Biochemist: The target is a peptidylprolyl isomerase from Octopus.

Target sequence: MANSDSSLIDMKYKQNIDERIETAKTLKNEGNEFYKEKKYRQATGKYHRALLQLKLNMDNVCRPLTDCLQQSPDSFPSYNVPVDYRQTISAIQADCYNNLAACLLHKEDTNYDRIIEYCDLVLAIYPENLKAAFRKCMALYHMKKYEEALEDLQSLSHKHPEDLAIKRYIKLCEAEVRKHNRSIKKTYQEMFNEMNKHSKEVNAVH

Starting binder: SISPALLIELRKMMKIVRMVQEDNDGGDDDDMNELFRDVLRELYQLKKQNKDDPEAVELIEQAIRIVESYMNQ

Predicted complex (target, then binder):
């Protein structure tokens, strides 16, 4: 008898969460349809709208347990959301971040730092997500961070030894690292040869 | 004083707005405008919920003006 008002509040809160989750799923699915049509700009808009549904006002019912964690507003915790809802929300968020990274990879002159940011958001939820980890490596490669990409790609290839796309990017990164090292060596040799030639000329005039 | 929950929610919402603006290079797109309208709808709901706190209302109105400026580009 004592908690009939509390039960009604919990029911309204649960219905609100359910509605937001269903709206986010619908927006994500619409984004996926645009993606299949290669309409990546429109897909991006849908994925962001889905993410908006899942970030707003999710914590206001289960509030007392989160008062000691309020020092970091940039984190993505759902402290006041029941555990089964948190897993569902995180799965939708990870799908949207992965799909946003995929959309940006199709854009010419894209923002590779943003792609890495989306991939890192996926990896914070699912550390073993191959798509996000590989897309991050692709972004690093395009930013000419070949040694950093190579390190991560080698770790991925160890875990997925049959994946030919990973091995292809390893070879691409290795070739670029070798090319860079040859260029440095050539520049150093040219500088050393000029210093050596100058020294011989001074001594010979002696 | 402004509640930490409101600050967290505003920061999350405005981060999404910023990411969309940066990802789209400020282009005019129906789905972007729908996102900004969705954000404005949420901001007006927050304003109504916090109507008795003038500091909260002012902060929410600042967020509204920022979103509206992106829609007018």
């Amino acid at each position: 008898m004592a908690n009939s008002d509390s039960s009604l509040i919990d029911m309204k809160y649960k219905q609100n969460i359910d509605e937001r989750i269903e709206t986010a799923k619908t927006l994500k699915n619409e984004g996926n349809e645009f993606y299949k049509e290669k309409k990546y700009r429109q897909a991006t808009g849908k994925y962001h709208r889905a993410l908006l549904q899942l970030k707003l006002n999710m914590d206001n019912v289960c509030r007392p347990l989160t008062d000691c964690l309020q020092q970091s507003p940039d984190s993505f915790p759902s402290y006041n959301v029941p555990v089964d809802y948190r897993q569902t929300i995180s799965a939708i968020q990870a799908d949207c971040y992965n799909n946003l990274a995929a959309c940006l990879l199709h854009k010419e002159d894209t923002n590779y730092d943003r792609i890495i940011e989306y991939c890192d958001l996926v990896l914070a939820i699912y550390p073993e997500n191959l798509k996000a980890a590989f897309r991050k490596c692709m972004a690093l490669y395009h930013m000419k961070k070949y040694e950093e990409a190579l390190e991560d790609l080698q770790s991925l290839s160890h875990k997925h030894p049959e994946d030919l796309a990973i091995k292809r990017y390893i070879k691409l990164c290795e070739a670029e690292v070798r090319k860079h090292n040859r260029s440095i060596k050539k520049t150093y040799q040219e500088m050393f040869n000029e210093m050596n030639k100058h020294s011989k000329e001074v001594n010979a005039v002696h | 004083s402004i509640s930490p929950a409101l600050l967290i929610e505003l920061r999350k919402m405005m981060k999404i707005v910023r990411m969309v603006q940066e990802d789209n290079d400020g282009g005019d797109d129906d789905d972007m405008n729908e996102l900004f309208r969705d954000v404005l709808r949420e901001l007006y709901q927050l304003k109504k919920q916090n109507k008795d706190d003038p500091e909260a209302v002012e902060l929410i109105e600042q967020a509204i003006r920022i979103v509206e400026s992106y829609m007018n580009q």

Structural biologist: All structures and binding effects here are evaluated by computer, not measured.

Biochemist: The first step makes binder substitutions M13->F, G27->Y and D31->T. M13 touches target L56, loop residue G27 grazes target R41, and D31 salt-bridges target K46. Better binder, worse or equivalent?

Structural biologist: Equivalent, as predicted. The binder shifts: F13 adds target L52, Y27 rests against target R41, and T31 moves to target Q42. Binder E34 takes over the K46 bridge, perhaps compensating. The starting design remains the template, our best so far.

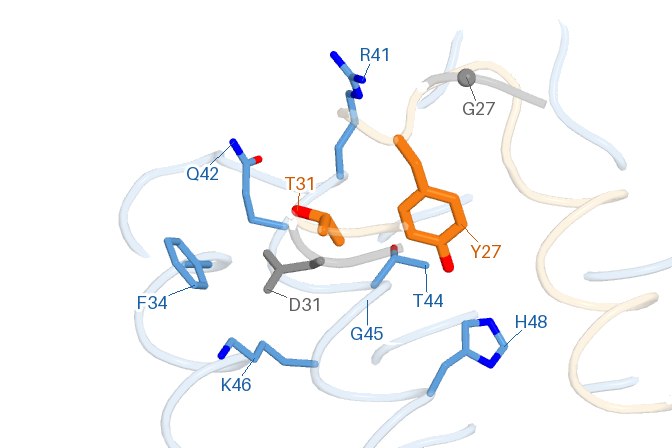
D31->T and G27->Y near target R41, Q42 and K46, with old side chains gray, new ones orange and target residues blue. Each close-up shows one of several predicted models, with close polar atoms joined by dashes; only those that persist from model to model count as bonds in the text.

Biochemist: Do E9->N, E22->R and D31->R bind the target more firmly? In the first helix, E9 touches target L56 and E22 pairs with target R114; D31, in the second, pairs with target K46.

Structural biologist: No, far less firmly in the prediction, with no reliable placement. Two acids become arginines facing positive residues, so repulsion is plausible.

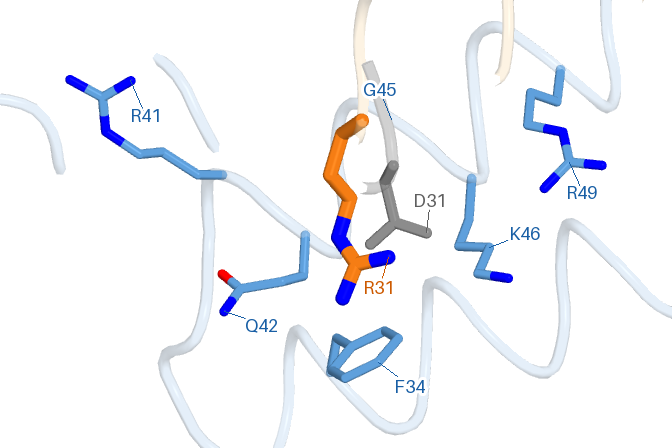
D31->R near target R41, K46 and R49.

Biochemist: Should I expect E9->S with L35->R to boost binding? E9 meets target L56, and L35 lies against target H48 and R49.

Structural biologist: No, expect a decline. The binder's position becomes uncertain. Arginine may be unwelcome beside target R49, though either substitution could be responsible.

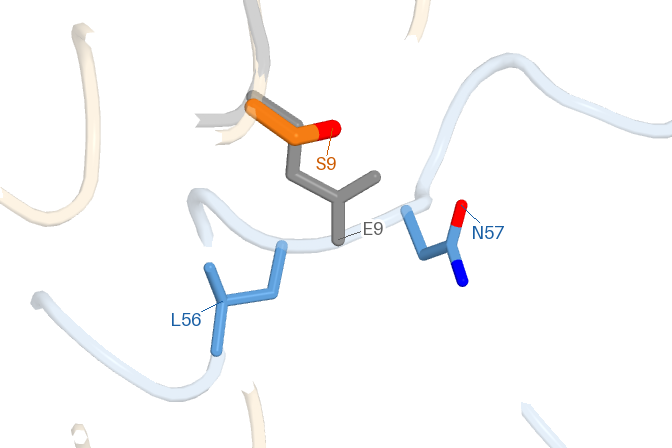
E9->S, overlaid on the template's pose, near target L56 and N57.

Biochemist: Do P4->G and D23->L strengthen, weaken or preserve binding? P4 makes no lasting contact. D23 hydrogen-bonds to target H48 and Y118, touches L104 and salt-bridges R114.

Structural biologist: They preserve it, by this estimate. G4 stays clear, while L23 leans on target L104 and R114. Nonpolar contact may offset the lost polar bonds.

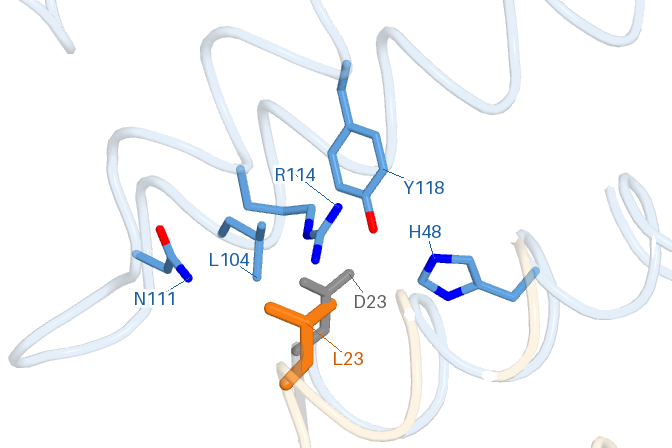
D23->L among target H48, L104, R114 and Y118.

Biochemist: Are V20->I, D38->G and V39->I likely to hurt? V20 touches target H48, D38 pairs with target R49, and V39 touches target L52.

Structural biologist: No, the predicted interaction stays about the same. Both isoleucines keep their partners and G38 loses its bridge. The binder shifts, bringing its L35 onto target L52, which may compensate.

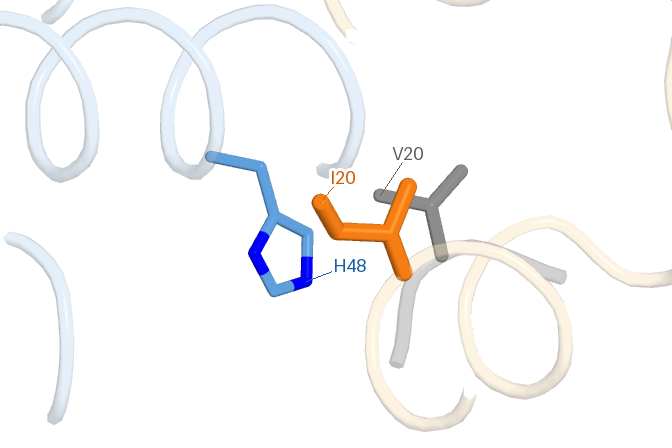
V20->I beside target H48.

Biochemist: Evaluate K12->E with N24->V: better, worse or equivalent? K12 brushes target D59, and N24, ending the first helix, contacts target R41.

Structural biologist: Equivalent in the prediction. E12 meets target K55 and V24 adds target T44, but binder K15 loses its bridge to target E117. These may cancel, and the template stands.

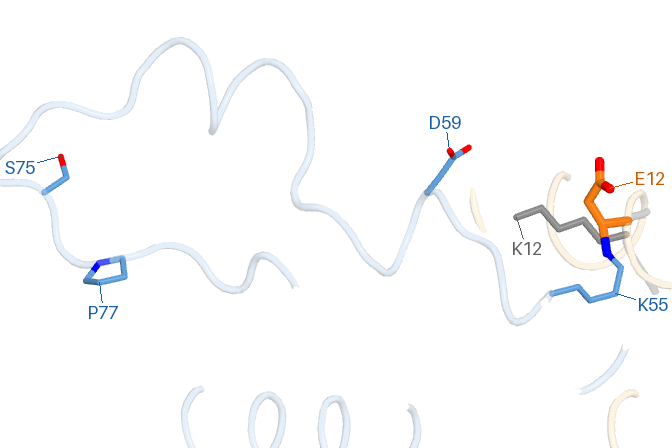
K12->E near target K55 and D59.

Biochemist: Would I16->V, E22->L and D23->S give a firmer hold? I16 sits against target L52 and K55, while both acids pair with target R114.

Structural biologist: No, a far weaker one is predicted, and no dependable arrangement emerges. Losing the D23 charge was tolerated earlier, but removing both acids while shrinking I16 may be too much.

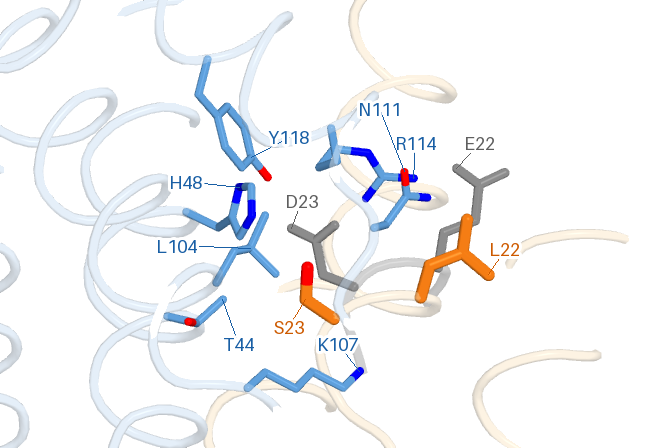
D23->S and E22->L near target H48, K107, R114 and Y118.

Biochemist: Should D29->W, D31->E and L35->R boost binding? Loop residue D29 pairs with target R41, D31 with target K46, and L35 covers target H48 and R49.

Structural biologist: No, expect a steep decline, without a trustworthy docking position. Arginine at 35 again accompanies a loss, although removing the D29 charge could also matter.

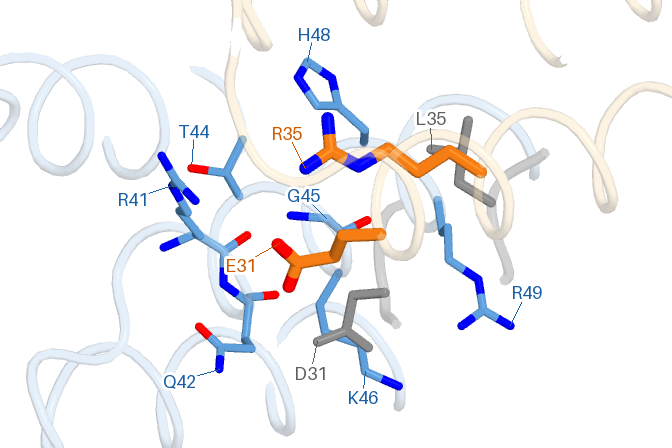
L35->R and D31->E near target K46, H48 and R49.

Biochemist: What is your estimate for K15->I with D23->L? K15 bridges to target E117, and D23 bonds to target H48, Y118 and R114.

Structural biologist: Predicted binding is preserved. I15 has no regular partner, L23 keeps target L104, and binder L35 gains target L52. Neither charge appears essential, but the template is unchanged.

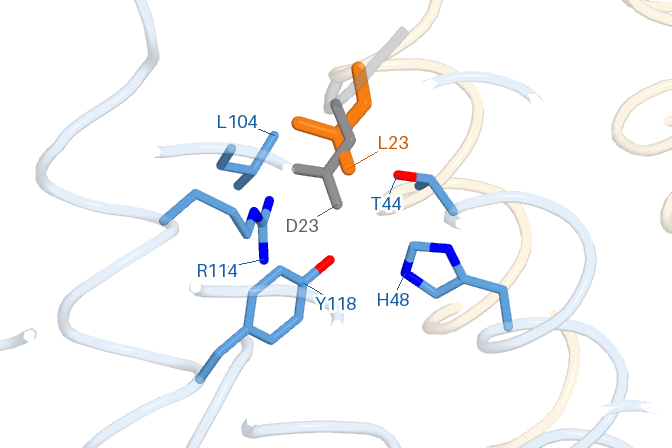
D23->L near target H48, L104 and Y118.

Biochemist: Is N24->V with D25->G likely to hurt? N24 contacts target R41, and D25, in the adjoining loop, skims target K107.

Structural biologist: No, it should help greatly, and this becomes the template. V24 touches target R41 and T44. Backbone hydrogen bonds now link binder V24 and G26 to target R41, and binder E22 to target K107. N24->V brought no gain alongside K12->E, so glycine may let the turn settle, though it isn't tested alone.

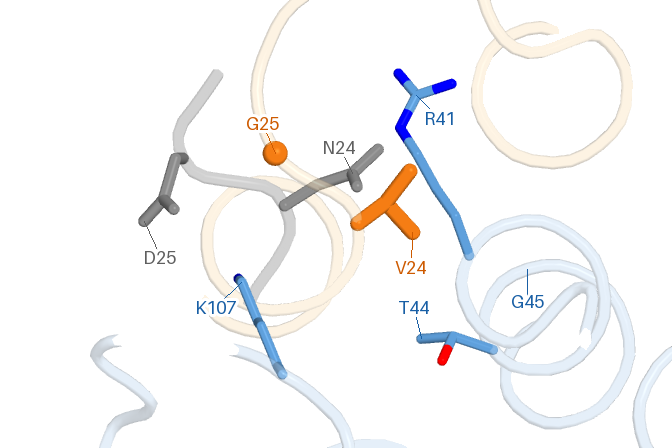
N24->V and D25->G near target R41, T44 and K107.

Biochemist: On that template, are I8->A, M19->N and V20->F better, worse or equivalent? I8 has no steady partner, M19 lies on target R114 and Y118, and V20 touches target H48.

Structural biologist: Better, by prediction, so all three carry forward. A8 stays clear, N19 adds a hydrogen bond to target R114, and F20 spans target G45 and H48. The binder shifts, and its E34 bridges target K46 and R49. The ring may fill the space glycine leaves open, but no substitution can be credited individually.

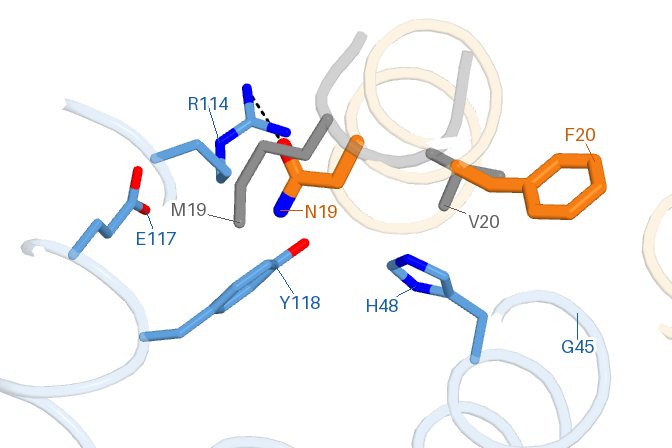
M19->N and V20->F near target G45, H48, R114 and Y118.

Biochemist: Do S1->G and D53->N leave the target more firmly bound? Both sit in binder loops, without lasting target contact.

Structural biologist: No, about as firmly in the prediction. Neither replacement engages the target, which probably explains it.

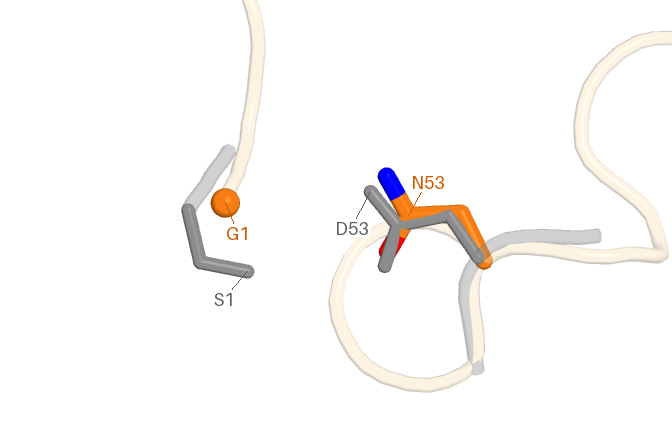
S1->G and D53->N, with no target residue close enough to draw.

Biochemist: Should I expect a boost from K12->E and K15->R? K12 now hydrogen-bonds to the backbone of target K55, and K15 pairs with target E117.

Structural biologist: No, expect little change. E12 rests against target K55, while R15 only grazes target E117. Both original bonds seem dispensable, and the template stays.

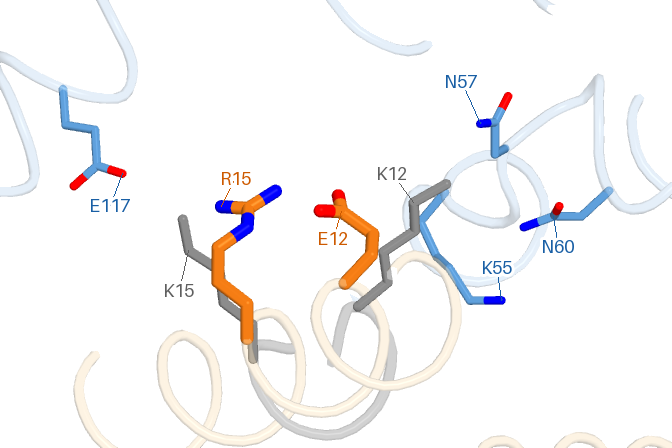
K12->E and K15->R near target K55 and E117.

Biochemist: Do E9->K and G25->L strengthen, weaken or preserve binding? E9 now salt-bridges target K55, and G25 lies just within reach of target K107.

Structural biologist: They weaken it greatly, by this estimate. K9 turns to target D59, L25 gains nothing, and binder G26 loses its backbone bond to target R41. Charge reversal, a stiffer turn or both may be responsible.

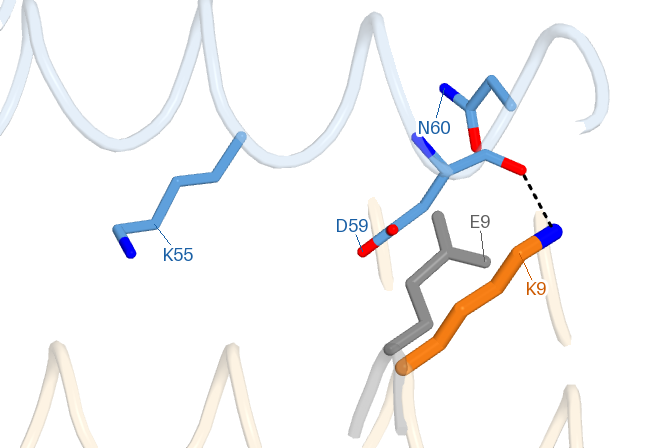
E9->K near target K55, D59 and N60.

Biochemist: Are M13->K, D31->P and L35->Y likely to hurt? M13 touches target K55, D31 now just brushes target Q42, and L35 sits on target H48 and R49.

Structural biologist: Yes, the predicted damage is large. K13 loses contact, P31 meets target Q42, and Y35 adds target L52. Meanwhile binder I16 leaves target L52, and F20 leaves target G45. Tyrosine may crowd its neighbors, or lysine may be repelled by target K55.

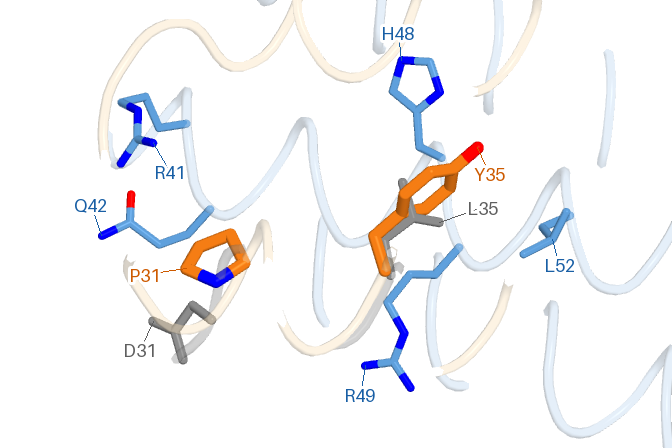
L35->Y and D31->P near target Q42, H48, R49 and L52.

Biochemist: Evaluate E9->Q, F20->M and L35->K: better, worse or equivalent? E9 pairs with target K55, F20 covers target G45 and H48, and L35 contacts target H48 and R49.

Structural biologist: Far worse in the prediction, with no convincing bound position. Losing an acid and a ring while adding positive charge beside target R49 could all contribute.

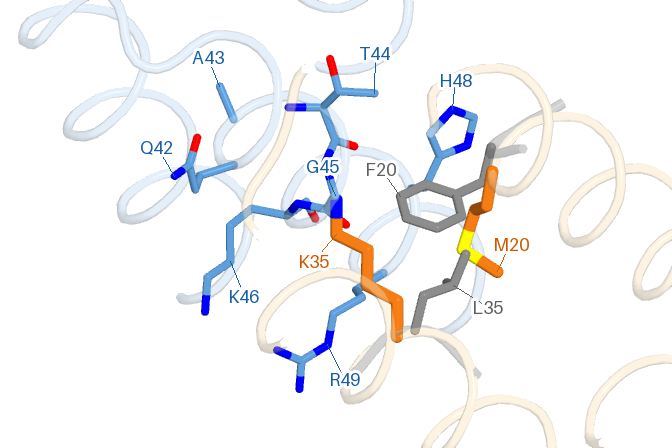
L35->K and F20->M, overlaid on the template's pose, near target G45, H48 and R49.

Biochemist: Which design is best overall?

Structural biologist: The one carrying I8->A, M19->N, V20->F, N24->V and D25->G, predicted to bind far better than the start: SISPALLAELRKMMKIVRNFQEDVGGGDDDDMNELFRDVLRELYQLKKQNKDDPEAVELIEQAIRIVESYMNQ

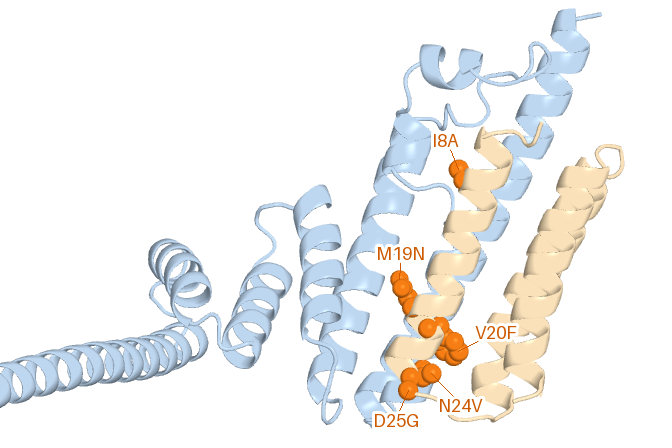
The final complex, with the target pale blue, the binder pale orange and side chains that differ from the start as orange spheres.

Biochemist: What does this target want from a binder?

Structural biologist: The predictions favor a nonpolar center ringed by acids. Binder I16, F20, L35 and V39 cover target G45, H48, R49 and L52. Around them, binder E9 pairs with target K55, E22 and D23 with target R114, E34 with target K46 and R49, D38 with target R49, and E42 with target R20 and K55. Binder N19 adds a hydrogen bond to target R114, and valine and glycine at 24 and 25 accompany a turn whose backbone holds target R41.

Binder positions 12 and 15 are tolerant, and 23 accepts leucine. The predictions discourage replacing E9 or L35, removing the acids at 22 and 23 together, putting bulk at 25, or facing the target's basic residues with positive charge. Each warning comes from combined substitutions, so the individual blame remains an inference.